# Side-chain changes in a minibinder against a DUF3892 domain-containing protein

The binder covered a surface of the DUF3892 domain-containing protein made largely of loops: an adjacent tyrosine and phenylalanine, a proline-containing loop near the N-terminus, and an arginine-bearing stretch near the C-terminus. Structures and changes in binding alike were assessed by computation, not in the lab.

Target sequence: MMSYQITHIRLSSPATSSEHITHVRLSTGQEQTVADVVKSIDSKCEYFYTTYFESRVTVESVHPVGRPAYIRTKGNSLTRDNLLSLPRF

Starting binder, 67 residues: DEDDEIDELLEEIDRMLIEFFRRLARNLSGREKEIAEDILDQILIYLRALMFIRREARRRREAAAQQ

Computed backbone of the complex, before any changes:
């Protein structure tokens, strides 16, 4: 199973919602669109990030009805998401 | 220029907050540590929203100047 570490995110808005993440950068330096990340997660690749206190947290894809798919911290039902605390690029 | 100095200060504040909270957390455990991490995450989210707003304002000014 391939595992990818997200180190940076790009947002389309100053709003604090994980739905506005447009791109990620991986620890390898590779940049991916959120659509590519969703496709990879749906194909059983693992994506994760590390918190500032060095805990590993899994990222999941979300497929809302009538809206684009997005990513968030696994198990988080809130729009405010610690994934949003990652460095920006 | 002043914008560059402010941006450097904001990045320094960002780094100092991370270091401060990591030091603070060394003596915390369980729920206290989770709360401290959540507080840090929230502070950084809002600080970086401010950085985004500044970057967008600068980008708009630069685009207007080239028309």
């Amino acid at each position: 199973m391939m595992s990818y570490q997200i180190t940076h995110i790009r947002l389309s808005s100053p709003a604090t919602s994980s739905e506005h993440i447009t791109h990620v950068r991986l620890s390898t330096g590779q940049e991916q669109t959120v659509a590519d990340v969703v496709k990879s997660i749906d194909s059983k690749c693992e994506y994760f990030y590390t918190t500032y206190f060095e805990s590993r947290v899994t990222v999941e894809s979300v497929h809302p009805v009538g809206r684009p798919a997005y990513i968030r911290t696994k198990g988080n039902s809130l729009t405010r998401d610690n994934l949003l605390s990652l460095p920006r690029f | 220029d002043e914008d560059d100095e402010i941006d450097e200060l904001l990045e320094e504040i960002d780094r100092m907050l991370i270091e401060f909270f990591r030091r603070l957390a060394r003596n915390l455990s369980g729920r206290e540590k989770e709360i401290a991490e959540d507080i840090l995450d929230q502070i950084l989210i809002y600080l970086r929203a401010l950085m985004f707003i500044r970057r967008e304002a600068r980008r708009r000014r630069e685009a207007a100047a080239q028309q």

The binder's first helix and the early part of its second enclosed target Y52 and F53. The second helix continued past target R80, N82, S85 and R88 to the loop around P14. Each design altered the running best, initially this starting binder.

## R to Y at position 48

According to the prediction, R to Y at position 48 made the binder better at holding the target. The arginine, on the second helix, had hydrogen-bonded to target Y52 and the backbone of S85 and L86. Tyrosine gave up those bonds, stayed against target R88 and added P87, suggesting that a neutral ring suited this patch better than a second positive charge. The change was carried forward.

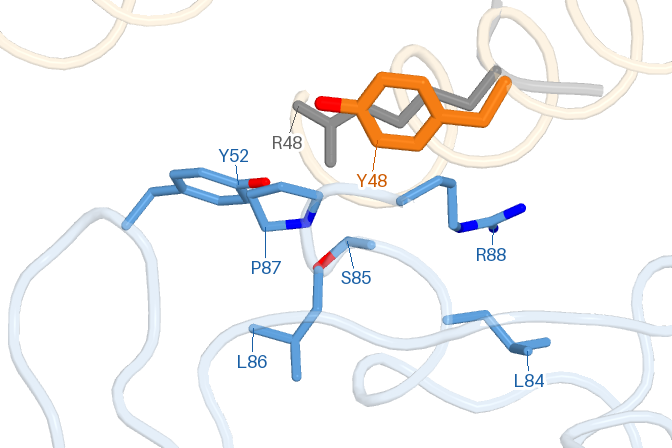
R to Y at position 48, with the old side chain gray, the new one orange, and target residues including Y52, P87 and R88 blue. These views use one predicted model apiece and draw its polar contacts as dashes; only those that persist from model to model count as bonds in the text.

## I to F at position 18

With I to F at position 18, binding was expected to fall sharply relative to the running best. The isoleucine, on the first helix, had rested against target Y52. The variant could not be placed reliably on the target, so crowding by the larger ring remained a conjecture. Isoleucine stayed.

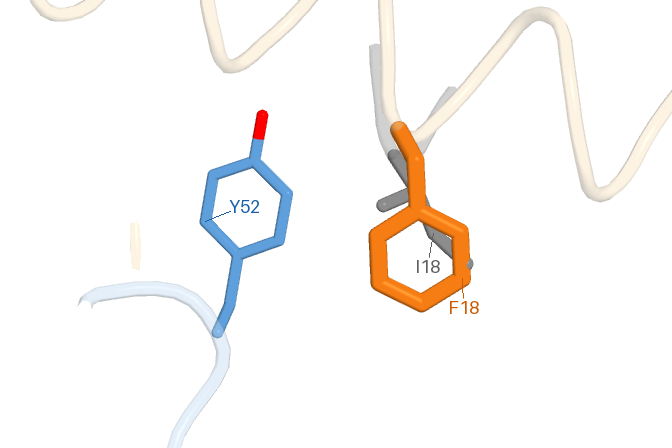
I to F at position 18, beside target Y52.

## A to D at position 49 and F to D at position 52

The computed verdict on A to D at position 49 with F to D at position 52 was favorable. Binder D49 kept alanine's contact with target P14 and added a hydrogen bond to the A15 backbone, while binder D52 left the target S12 to P14 stretch that phenylalanine had covered. Both aspartates formed salt bridges with target R88. Charge pairing plausibly helped, though neither change was isolated, and both were kept.

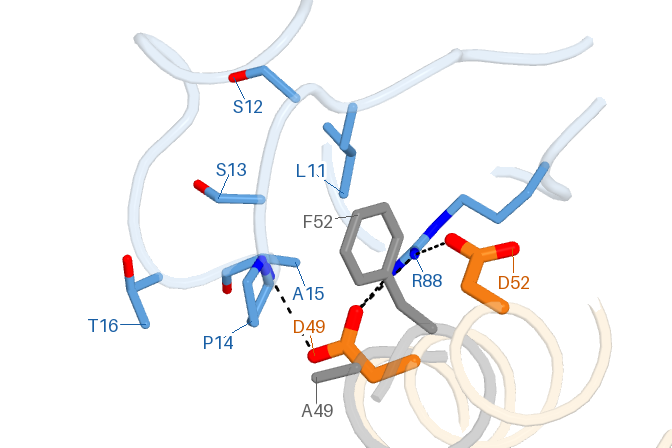
A to D at position 49 and F to D at position 52, with target P14, A15 and R88.

## D to W at position 49

D to W at position 49 appeared detrimental to predicted binding. Tryptophan lay across target P14, A15 and T16 but lost the A15 backbone bond and the R88 salt bridge. The broader packing apparently could not replace those polar contacts, and the change was dropped.

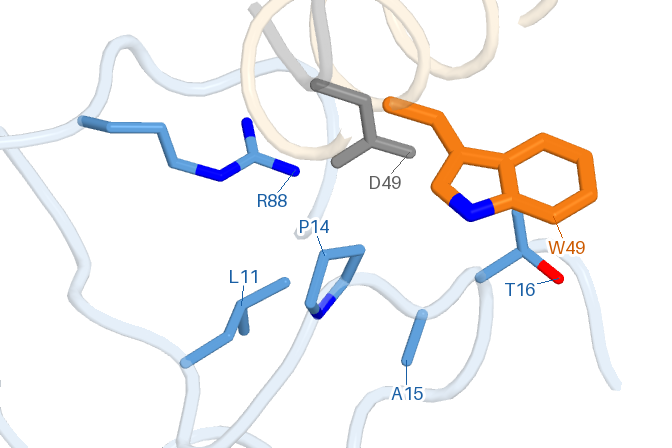
D to W at position 49, with target P14, A15, T16 and R88.

## D to E at position 52

As modelled, D to E at position 52 left the binder worse at holding the target. Aspartate had formed a salt bridge with target R88, whereas glutamate only grazed it. With the charge unchanged, the extra methylene probably misplaced the carboxylate. Aspartate was retained.

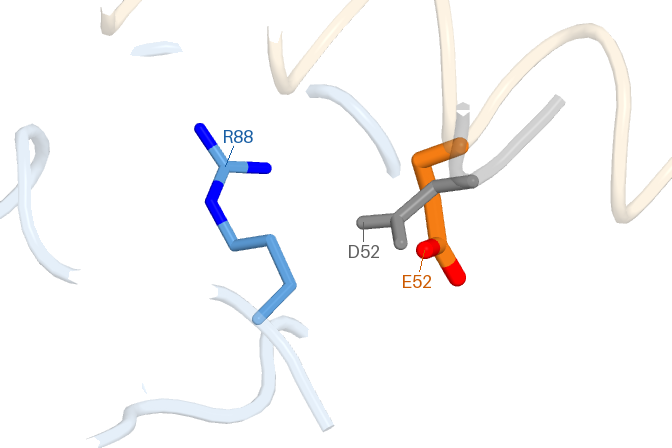
D to E at position 52, beside target R88.

## A to V at position 25 and E to L at position 37

Combining A to V at position 25 with E to L at position 37 was expected to weaken binding greatly. Both original residues had touched target F53, and the glutamate had hydrogen-bonded to target T51, which a leucine side chain cannot do. No dependable complex emerged to show which change mattered, and neither was kept.

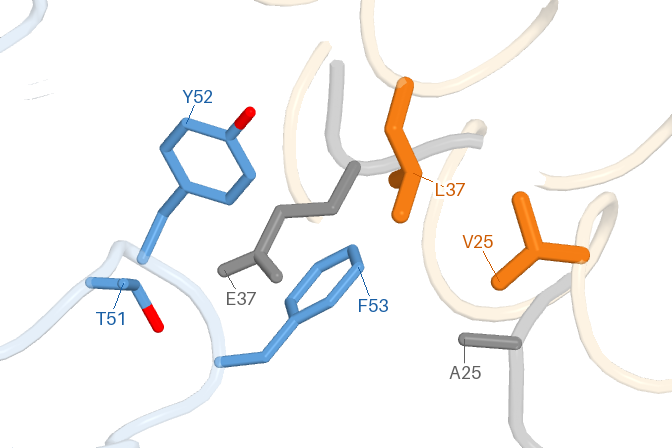
A to V at position 25 and E to L at position 37, with target T51, Y52 and F53.

## D to A at position 41 and D to N at position 49

The prediction judged D to A at position 41 with D to N at position 49 beneficial. Alanine still touched target N82 but gave up aspartate's hydrogen bonds to N82 and S85. Asparagine preserved the contacts with target P14 and A15 and replaced the R88 salt bridge with a hydrogen bond.

Nearby, binder Y48 gained a hydrogen bond to target Y52, and binder Y46 regained contact with target T16. Shedding two charges may have let the helix settle more favorably, although the contributions could not be separated. This design became the running best.

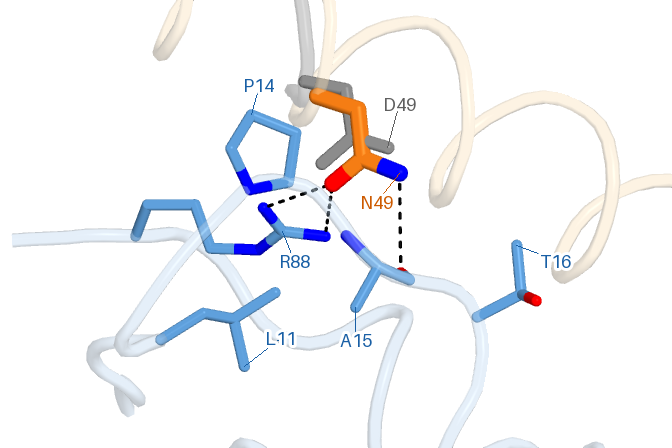
D to N at position 49, with target P14, A15 and R88.

## I to E at position 45

I to E at position 45 appeared to harm modelled binding. Isoleucine had lain against target L84 and S85, with its backbone bonded to R88. Glutamate kept L84 and formed a salt bridge with target R80, but lost the other two contacts. The site seemed to prefer nonpolar packing to an added ion pair, and isoleucine stayed.

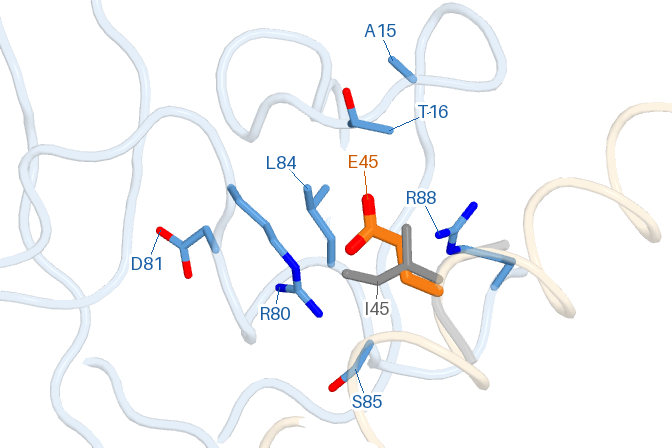
I to E at position 45, with target R80, L84, S85 and R88.

## I to Q at position 18 and F to L at position 21

According to the prediction, I to Q at position 18 with F to L at position 21 made the binder far worse at holding the target. The new residues still reached target Y52 and F53, but binder R22 lost its hold on both, and binder A36 lost target F53. A more polar residue and a smaller one may together have loosened the pocket around these rings. Both were discarded.

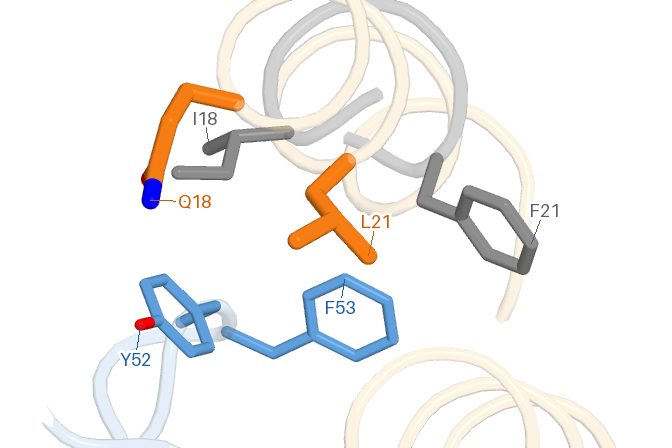
I to Q at position 18 and F to L at position 21, with target Y52 and F53.

## Q to K at position 42 and Y to M at position 48

After Q to K at position 42 and Y to M at position 48, binding was expected to decrease. Lysine traded glutamine's hydrogen bond with target R80 for bonds to N82 and the L78 backbone. Methionine kept target P87 and R88 but lost S85, L86 and the bond to Y52. Either repulsion from R80 or the missing ring could have been responsible, and the running best stood.

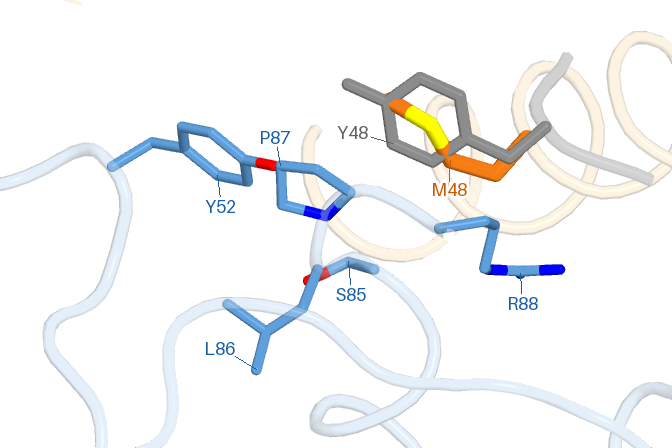
Y to M at position 48, with target Y52 and S85 through R88.

## L to I at position 40 and L to Y at position 44

The computed verdict on L to I at position 40 with L to Y at position 44 was strongly unfavorable. Both leucines had pressed against target Y52. Isoleucine held that contact and added F53, but the new tyrosine left Y52 and merely brushed target S85. Binder F21 and R22 also lost target F53, suggesting a distorted pocket. Both leucines stayed.

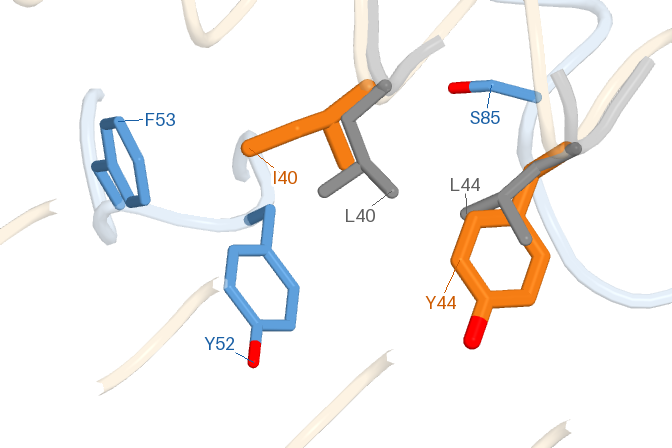
L to I at position 40 and L to Y at position 44, with target Y52, F53 and S85.

## L to A at position 44

L to A at position 44 appeared highly detrimental to predicted binding. Alanine still touched target Y52, but binder Y48 lost its hydrogen bond to that residue, and binder A36 lost target F53. A new salt bridge from binder R22 to target E54 did not compensate. Leucine, whose bulk probably helped seat target Y52, was retained.

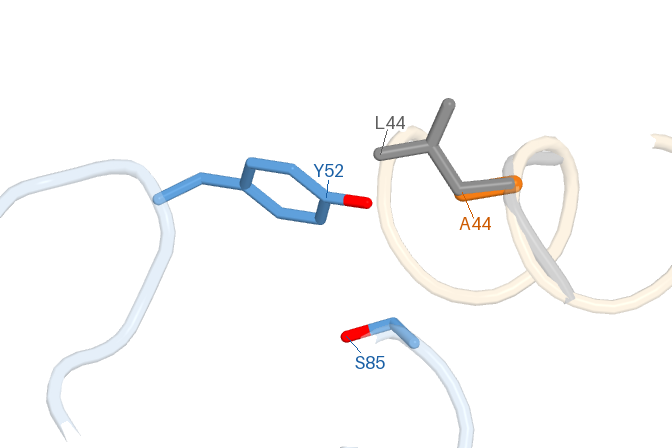
L to A at position 44, with target Y52 and S85.

## I to M at position 45

As modelled, I to M at position 45 left the binder about as good at holding the target. Methionine preserved the contact with target L84 and the backbone bond to R88 while exchanging S85 for T16. Another nonpolar chain of similar size seemed tolerable, but the running best kept isoleucine.

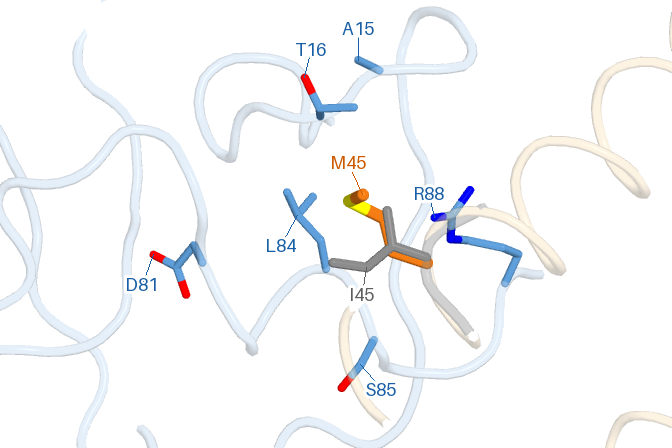
I to M at position 45, with target T16, L84, S85 and R88.

## Y to N at position 48 and N to I at position 49

With Y to N at position 48 and N to I at position 49, binding was expected to drop far below the running best. Binder N48 bonded to the target backbone from L84 to L86 but lost Y52 and P87. Binder I49 touched target A15 and T16 without the former hydrogen bonds to A15 and R88. The sites apparently preferred a ring followed by a polar group, and neither change was kept.

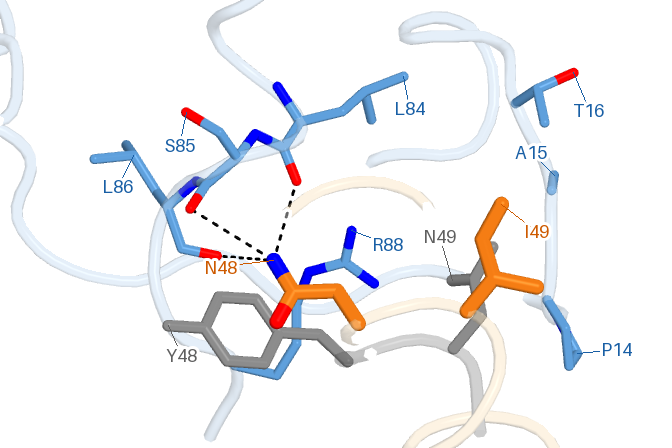
Y to N at position 48 and N to I at position 49, with target A15, T16, S85 and R88.

## E to K at position 37

The prediction judged E to K at position 37 severely detrimental. Glutamate had hydrogen-bonded to target T51 and lain against F53. The variant had no trustworthy bound arrangement, so disruption of that bond by the longer, positive side chain could only be inferred. Glutamate stayed.

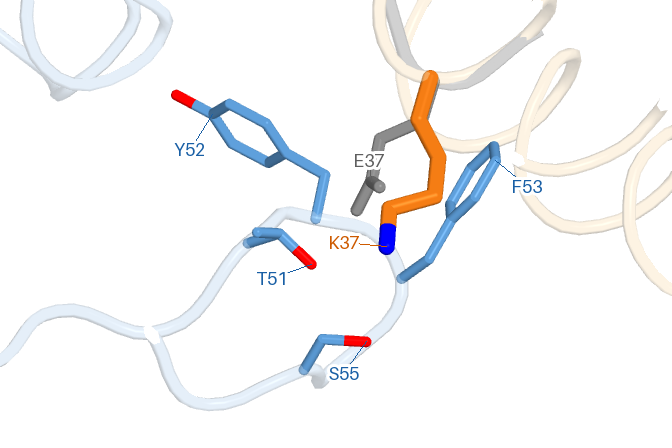
E to K at position 37, laid onto the earlier design's pose beside target T51, Y52, F53 and S55.

## E to K at position 37 and I to L at position 53

E to K at position 37 with I to L at position 53 appeared very damaging to computed binding. Binder E37 had engaged target T51 and F53, and binder I53 had touched target P14. Placement was again uncertain. Since lysine alone had caused a large predicted loss, the leucine's effect could not be read. Both were dropped.

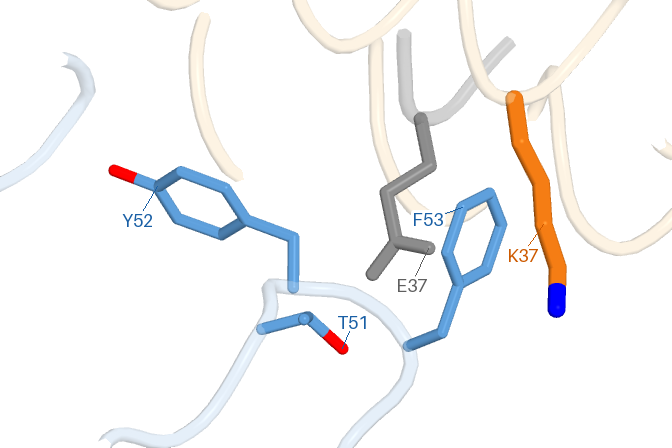
E to K at position 37, with target T51, Y52 and F53.

## Q to K at position 42 and I to Y at position 45

According to the prediction, Q to K at position 42 with I to Y at position 45 made the binder much worse at holding the target. Lysine left target R80 and scarcely reached L78 and N82. Tyrosine bonded to the backbone of target A15 and T16, while binder N49 lost its contacts with that loop. The large ring may have displaced the asparagine, though lysine could also have contributed. Neither was adopted.

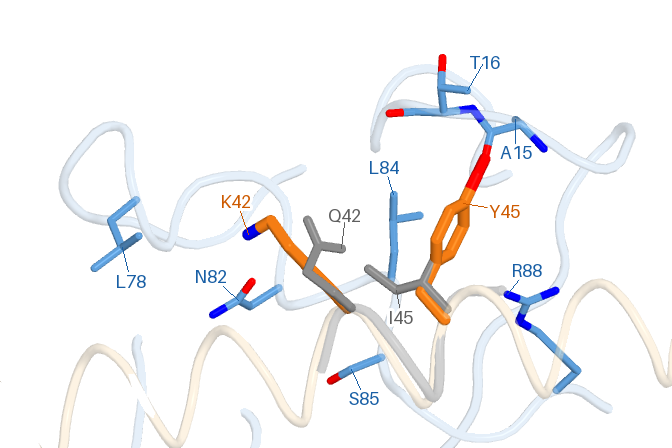
Q to K at position 42 and I to Y at position 45, with target A15, T16, L78, N82 and L84.

## A to V at position 25 and N to F at position 49

Pairing A to V at position 25 with N to F at position 49 was expected to reduce binding steeply. Valine, like alanine, touched target F53. Phenylalanine covered target P14 to T16 but lost the bonds to A15 and R88, much as tryptophan had. That loss was a plausible cause, although valine was never examined alone. The running best was unchanged.

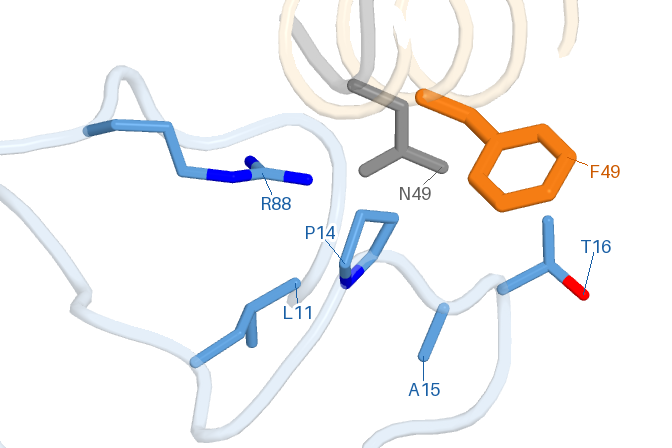
N to F at position 49, with target P14, A15, T16 and R88.

## The resulting binder and the target's preferences

The best design overall carried D to A at position 41, R to Y at position 48, A to N at position 49 and F to D at position 52. It was predicted to bind far better than the start, with a confidently modelled interface.

Final sequence: DEDDEIDELLEEIDRMLIEFFRRLARNLSGREKEIAEDILAQILIYLYNLMDIRREARRRREAAAQQ

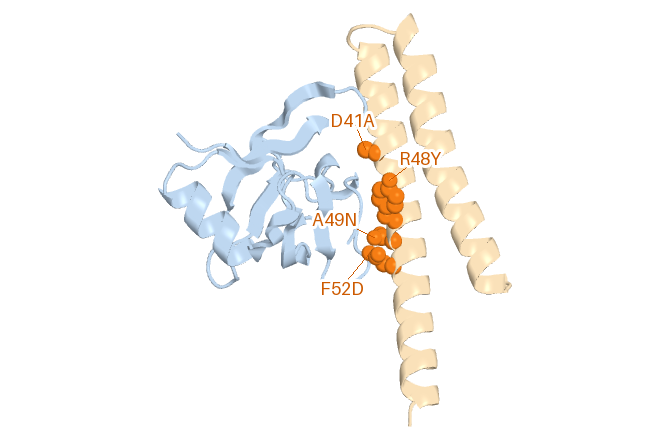
The whole final complex, with the target pale blue, the binder pale orange and side chains that differ from the start as orange spheres.

The predictions favored a nonpolar pocket around target Y52 and F53, lined by binder I18, F21, A25, L40 and L44, with binder E37 bonded to target T51 at its edge. Every design that altered these residues fared far worse, including single changes to a ring at 18, a positive charge at 37 and a short side chain at 44.

Further along the binder, they favored a medium nonpolar residue at 45 against target L84, tyrosine at 48 over P87 and R88, a small polar residue at 49 linking A15 and R88, and aspartate at 52 paired with R88. Support for alanine at 41 and glutamine at 42 came only from paired changes. The predictions argued against glutamate at 45 or 52 and bulky nonpolar residues at 49, even where these made new contacts.